# Design review: a minibinder for UPF0102 protein DRG34_06435

Target, the bacterial UPF0102 protein DRG34_06435: MGQDGKQSRRGSKTHLVQGHEGEQLAVRHLKRLGYRIVCRNYRCPLGEIDIIARHRGVLVFVEVKSRRSGAFGSPKWAITPAKQRKLSQVAWHYLQKCDLTETNARFDVVTVSGRKGAPLLEVIENAFESTY

Starting binder, 77 residues: MNARQRIIFRIVSEAYKKLGLNVEEAAALFDYAEKYVPREGEYTEENVKEIAEEYSEDVLEELRRYRRRRRREEEEE

Modelled complex:
């Protein structure tokens, strides 16, 4: 995800747990919760989705978000309406391409708090529906 | 996804298949479908197909208007 591409070396900097590192933590966490990973970093002309998975028969499109402050008191996981729209369009593209238009699907968000050695991960299931 | 989102996805999917849309047109269809399918309604898994068919022609008409305007102005298809 959005990381500084010029990373000098892999240091253990707490506020730099982002991008690929946060996604890797999310994948492990999702697997522990019973998700089966189908695809990572799905891309199409409409945009990108971080993780596509299945959970109890449901196809799940997952966005991974890092929280810089690490506080649970933050009001939202910062998925804007524009981002939600973009992710929906990419999910549609995937469903069309794979001929899965009749399948059950949902959007989840995984938040990753950036404390070194003790990352905190949370899964918000159906994250887009609760914001409508 | 709730039933309304499935209706929108279905409208866009059917138009995409019928018309061979490009990416910009598919994105526009989402906007048109979002406008035409009311946010409040009796949407259920059982009526997704029926409601999508009900609104599909309105959505397709918007796309046809868009294509006619673009063609008048230097279109490239």

The site centred on a target helix carrying R85, S88, Q89, W92, L95 and Q96. Around it lay the target's P45–L46 loop, the loop from E102 to N104, a strand running from A105 to F107, and the C-terminal stretch from E129 to Y132. Every structure and binding outcome described here was computed by a prediction model, and none was measured.

In the starting complex, the binder's first helix presented F9, V12, S13 and Y16 to target W92, and its second helix added A26 and F30. Binder V23 rested on the target's P45–L46 loop, while binder M1 and N2 made backbone hydrogen bonds at the N-terminal end. Each candidate was built on the best design so far, the incumbent, and compared with it.

## 1. Q5E/F30Y

Under Q5E/F30Y, interaction with the target was predicted to be strongly disfavoured, and the starting design remained the incumbent. Binder Q5, in the first helix, had only grazed target S88 and F107, and E5 was similarly peripheral beside F107 and F128. In the second helix, F30 had lain against target Q89 and W92, whereas Y30 lay against S88 and Q89.

Losing the ring's contact with W92 may have been costly, as may the new charge at position 5, but the pairing left the cause open. New contacts from binder Y16 to target Q96 and binder D31 to target Q89 did not compensate.

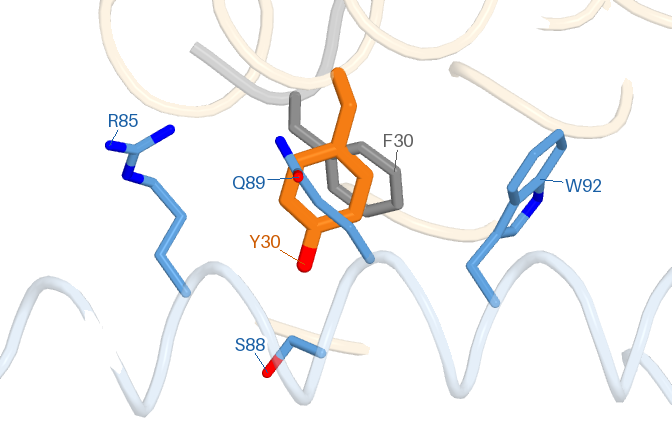
Close-up of F30Y, with the old side chain in gray, the new one in orange, and target R85, S88, Q89 and W92 in blue. In every panel, a dashed line is a polar contact in that particular model; only those that persist from model to model count as bonds in the text.

## 2. M1I

Grafting M1I onto the incumbent left its predicted grip on the target about the same, and the mutation was not kept. Like methionine, isoleucine at the binder's N-terminus made a backbone-to-backbone hydrogen bond with target A105 and leaned on target F107. It added packing against A105 but gave up a backbone hydrogen bond to target E129. The two hydrophobic side chains are similar in size, which probably allowed an even trade.

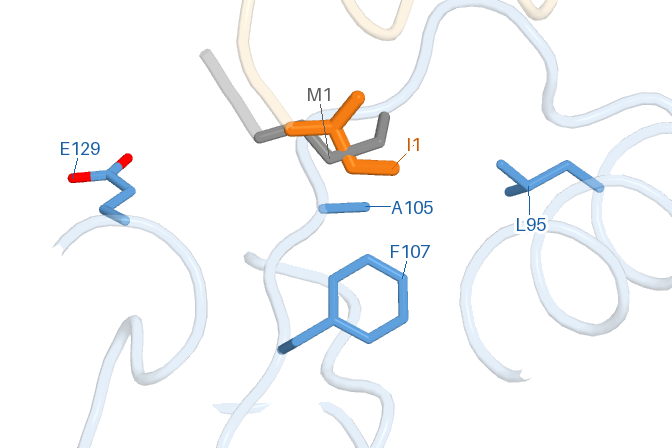
Close-up of M1I with target L95, A105, F107 and E129.

## 3. F9L/K17E

With F9L/K17E, predicted affinity decreased sharply, and the incumbent stood. Binder F9 had nestled among target S88, W92 and L95, while K17, further along the first helix, had only brushed target Q96. The candidate could not be placed reliably on the target, so there were no new contacts to read. The lost aromatic ring was the likelier cause given its central position, although the charge reversal could have contributed.

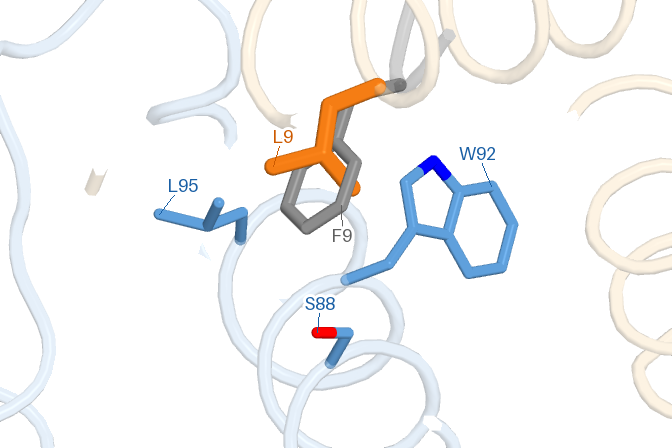
Close-up of F9L with target S88, W92 and L95.

## 4. S13R

For S13R, the takeaway was that predicted binding deteriorated badly, so it was dropped. Binder S13, in the first helix, had hydrogen-bonded to target W92 and Q96. With arginine there, no dependable binding mode emerged. A serine hydroxyl makes its bonds close to the backbone, and a long, charged side chain probably could neither reproduce them nor fit the same space.

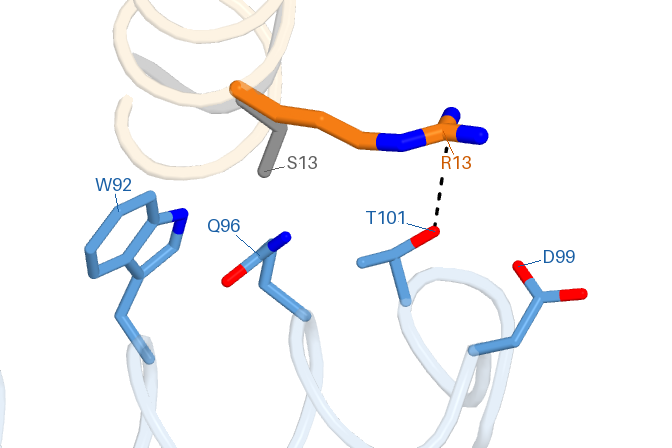
Close-up of S13R with target W92, Q96, D99 and T101.

## 5. Q5D

Edited by Q5D, the binder was expected to bind less strongly, and glutamine stayed. The faint contacts of binder Q5 with target S88 and F107 gave way to no persistent contact at all. Both acids tried here appeared in weaker candidates, which suggested that negative charge was unwelcome, though only aspartate was tested alone. Aspartate is also a poor helix former.

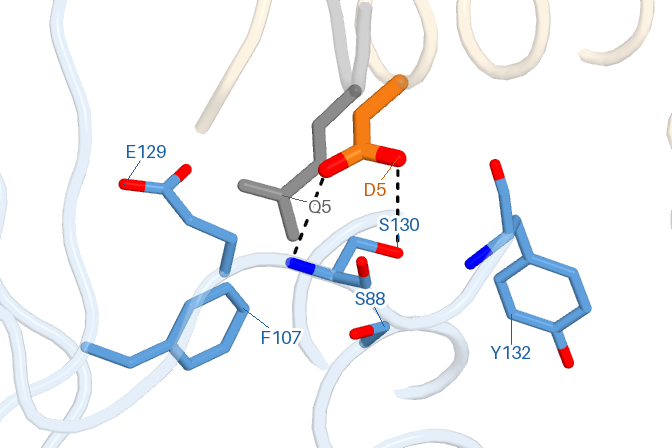
Close-up of Q5D with target S88, F107, E129, S130 and Y132.

## 6. F9V

For F9V, predicted affinity fell steeply, leaving the incumbent in place. The contacts of binder F9 with target S88, W92 and L95 were replaced by an uncertain arrangement of the whole complex. This candidate isolated position 9 and indicated that hydrophobicity alone was insufficient. Valine probably lacked the reach and flat surface that the ring offered to the target helix.

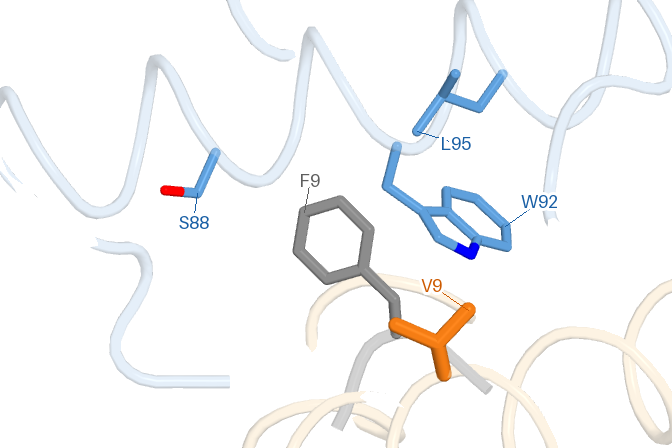
Close-up of F9V with target S88, W92 and L95.

## 7. E14Y

Under E14Y, interaction with the target was predicted to be favoured, and this candidate became the incumbent. Neither glutamate nor tyrosine at this first-helix position held any lasting contact with the target. The changes appeared elsewhere: binder Q5 settled against target Y132, and binder D31 and E34 formed salt bridges with target R85.

Those acids suited the exposed positive charge of R85. The mutation may have acted through the binder's own packing or charge, but the contacts did not reveal how.

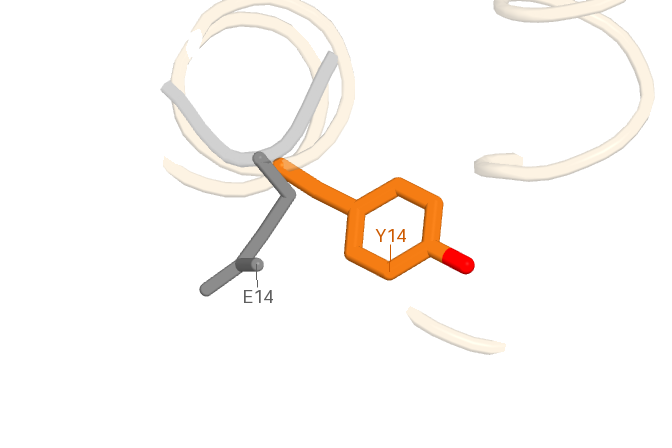
Close-up of E14Y, with no target residue near enough to be drawn.

## 8. N2F/F9I

Grafting N2F/F9I onto the new incumbent greatly loosened its predicted grip, and neither mutation was kept. Binder N2, in the N-terminal loop, had hydrogen-bonded to the backbone of target Y132. F2, whose side chain cannot do that, rested on target N126 and E129. Binder I9 still reached target L95 but no longer S88 or W92.

The wider interface shifted too. Binder Q5 left target Y132, binder S13 traded its bond to target Q96 for contact with T101, and binder V23 left target P45. Binder Y16 and A27 picked up target Q96 and L46, respectively. The result fitted a need for the ring at position 9, although N2F may have shared the blame.

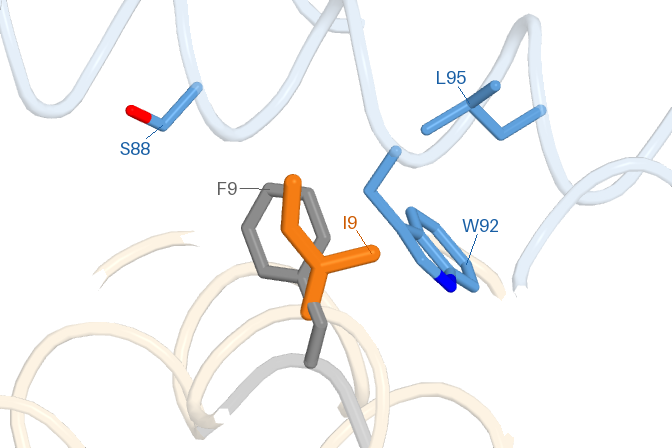
Close-up of F9I with target S88, W92 and L95.

## 9. M1W

With M1W, predicted affinity decreased by a wide margin, and methionine stayed. Binder W1 preserved the backbone hydrogen bond to target A105 and the packing against A105 and F107, and it also reached target L95. Binder R6 gained a salt bridge with target E102 and binder Y16 met target Q96, but binder E34 lost its bridge to target R85.

Added contacts therefore did not guarantee a better prediction. Since isoleucine had been tolerated, the bulky indole may have nudged the binder out of its preferred seat.

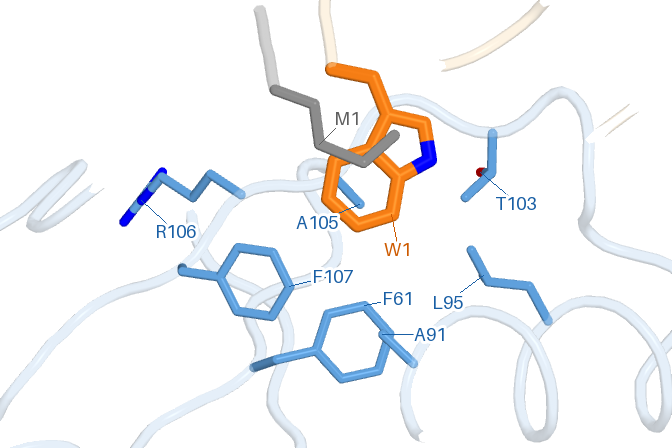
Close-up of M1W with target F61, A91, L95, T103, A105, R106 and F107.

## 10. F9V

For F9V, now on the E14Y background, the takeaway was that predicted binding deteriorated severely, and it was discarded. This time the complex could be read: binder V9 touched target T101 in place of S88, W92 and L95. Binder Y16, F30 and D31 gained contacts with target Q96, S88 and Q89, respectively, while the salt bridge from binder E34 to target R85 disappeared. The binder seemed to have slid once the ring no longer located it.

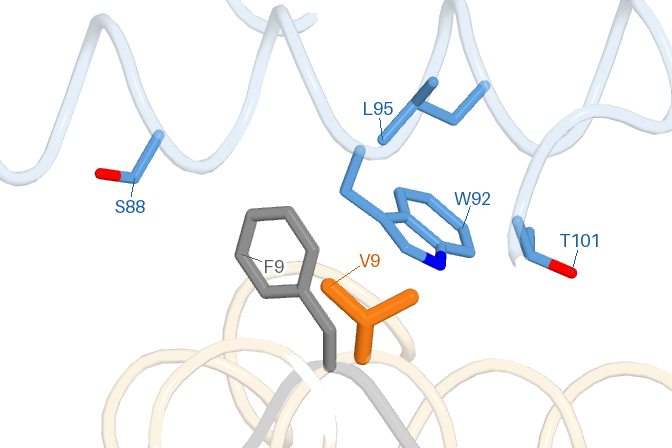
Close-up of F9V with target S88, W92, L95 and T101.

## 11. F9D

Edited by F9D, the binder was expected to bind far less strongly, so the incumbent held. Where binder F9 had covered target S88, W92 and L95, the aspartate candidate found no convincing placement. Besides removing the ring, the mutation would have put a short, charged group against a largely nonpolar patch, with little to repay the cost of shedding its water.

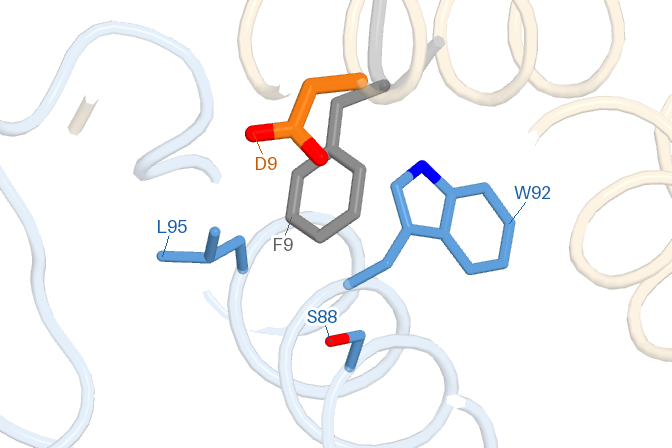
Close-up of F9D laid onto the earlier design's pose, with target S88, W92 and L95.

## 12. F9R/K17L

For F9R/K17L, predicted affinity fell heavily, and the pair was rejected. The binder gave up both F9's fit against target S88, W92 and L95 and K17's slight touch on target Q96, and its position became unresolved. Arginine has length and a flat end group, but its charge probably suited this patch poorly. The effect of K17L could not be separated.

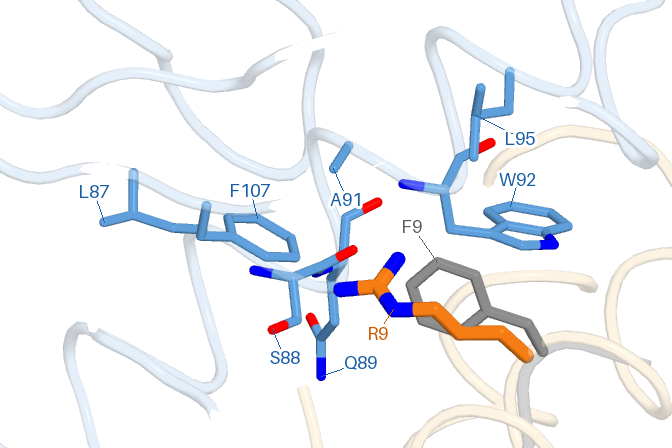
Close-up of F9R laid onto the earlier design's pose, with target L87, S88, Q89, A91, W92, L95 and F107.

## 13. F30E/R39L

Under F30E/R39L, interaction with the target was predicted to be heavily disfavoured, and the incumbent was retained. Binder F30 had covered target Q89 and W92, and binder R39, in the loop after the second helix, had hydrogen-bonded to the backbone of target T131. No trustworthy complex was obtained. Glutamate would make a poor substitute for a ring beside W92, and a leucine side chain cannot donate a hydrogen bond, so either mutation could have been responsible.

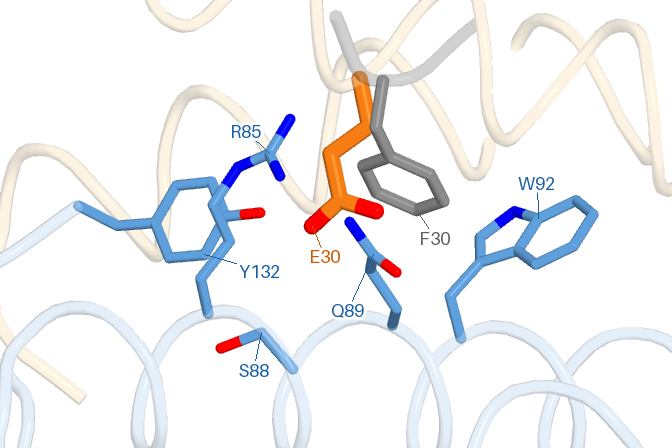
Close-up of F30E laid onto the earlier design's pose, with target R85, S88, Q89, W92 and Y132.

## 14. A26I

Grafting A26I onto the incumbent improved its predicted grip, and the mutation was carried forward alongside E14Y. Binder A26, in the second helix, had touched only target W92. Isoleucine kept that contact and extended to target L46. The larger hydrophobic side chain apparently filled spare room between the target's helix and loop without costing any existing contact.

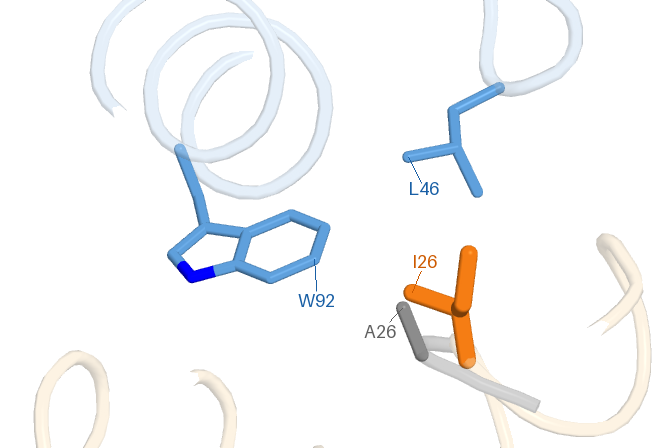
Close-up of A26I with target L46 and W92.

## 15. F30L/E34K

With F30L/E34K, predicted affinity decreased markedly, and the incumbent carrying E14Y/A26I stayed. In that design, binder F30 sat against target Q89 and W92, while binder E34, a helical turn away, only skimmed target R85 and Y132. The candidate's placement was too uncertain to assign contacts. Leucine may have covered W92 less well, and lysine may have been repelled by R85, but neither was tested alone.

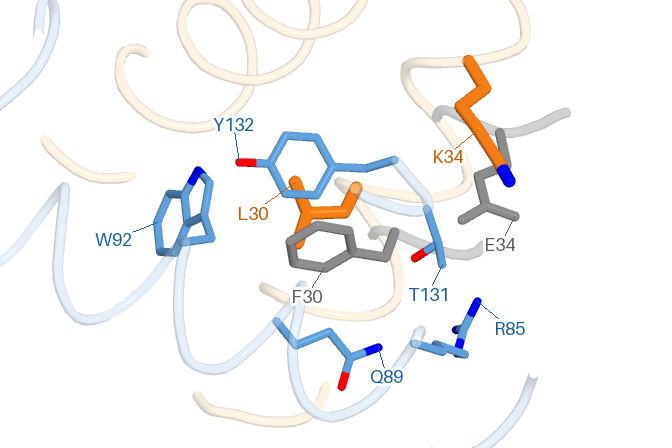
Close-up of F30L/E34K with target R85, Q89, W92, T131 and Y132.

## 16. F30Y/R39Q

For F30Y/R39Q, the takeaway was that predicted binding deteriorated greatly, and neither mutation was adopted. Binder Y30 kept the contacts with target Q89 and W92, and added both packing against target S88 and a hydrogen bond to its backbone. Binder Q39 lost the marginal contact that R39 had with target T131 and Y132. Elsewhere, binder Y16 gained target Q96 and binder Q5 lost target Y132.

These changes did not readily explain so large a drop. Both F30Y candidates had fared badly, even with W92 contact preserved here, hinting that the hydroxyl was hard to accommodate. Each, however, carried a second mutation.

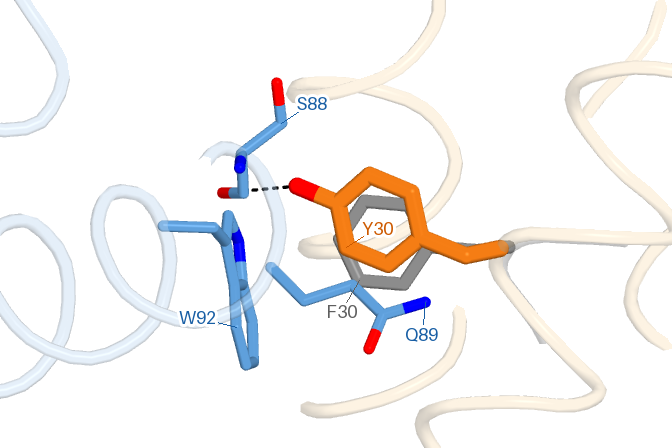
Close-up of F30Y with target S88, Q89 and W92.

## 17. V23A/A27V

Edited by V23A/A27V, the binder was expected to bind more strongly, and this candidate became the incumbent. Binder V23 had rested on target P45 and L46, whereas A23 kept only P45. One turn along the second helix, binder V27 lightly touched target L46 as well as Q89, which A27 had already grazed.

Moving bulk along the helix may have seated it better against the loop, with binder I26 already covering target L46. The contact changes were small, and neither mutation could be credited alone.

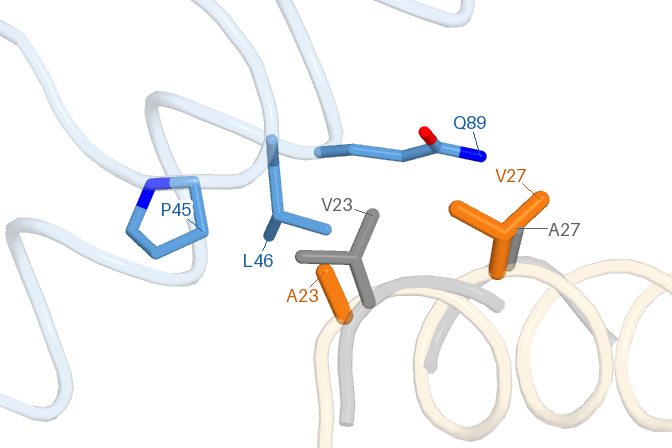
Close-up of V23A/A27V with target P45, L46 and Q89.

## The final design and what the target wants

The best design overall carried E14Y/V23A/A26I/A27V. It was predicted to bind far better than the start, with a confidently modelled interface.

Final binder: MNARQRIIFRIVSYAYKKLGLNAEEIVALFDYAEKYVPREGEYTEENVKEIAEEYSEDVLEELRRYRRRRRREEEEE

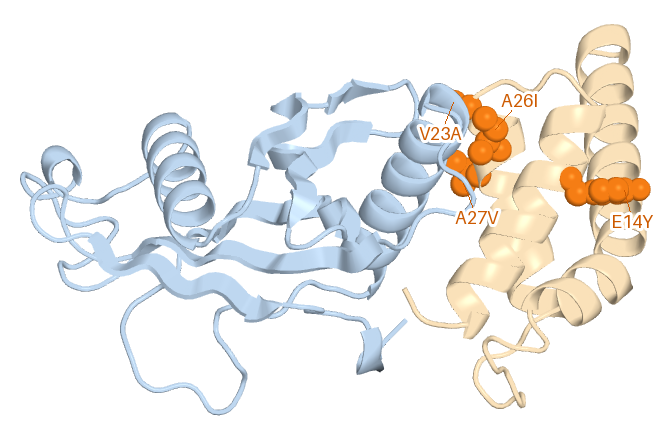
The whole final complex, with the target in pale blue, the binder in pale orange, and side chains that differ from the start as orange spheres.

The predictions favoured a binder that enclosed target W92 with F9, V12, Y16, I26 and F30, while binder S13 hydrogen-bonded to target W92 and Q96. The evidence was firmest for phenylalanine at binder position 9, where every smaller or charged replacement appeared in a much weaker candidate. Phenylalanine also looked safest at 30, although it was only ever changed in pairs. Serine was strongly preferred to arginine at 13.

Against the target's P45–L46 loop, the predictions favoured a branched hydrophobic side chain at binder position 26, and alanine at 23 together with valine at 27. Binder position 1 accepted methionine or isoleucine beside target A105 and F107. Tyrosine was preferred to glutamate at binder position 14, for no reason visible in its own contacts.

Polar partners lined the rim of the final model, though their individual value was not established. Binder D31 and E34 paired with target R85, and binder R10 with target E102. Binder R6 hydrogen-bonded to target N104 and binder E34 to target Y132, while binder N2 and R39 bonded to the backbone of target E129 and T131, respectively.

The predictions argued against removing either phenylalanine ring, placing charge beside target W92, putting tryptophan at binder position 1, or introducing an acid at binder position 5. They favoured leaving the aromatic core intact and adjusting the hydrophobic fit beside it.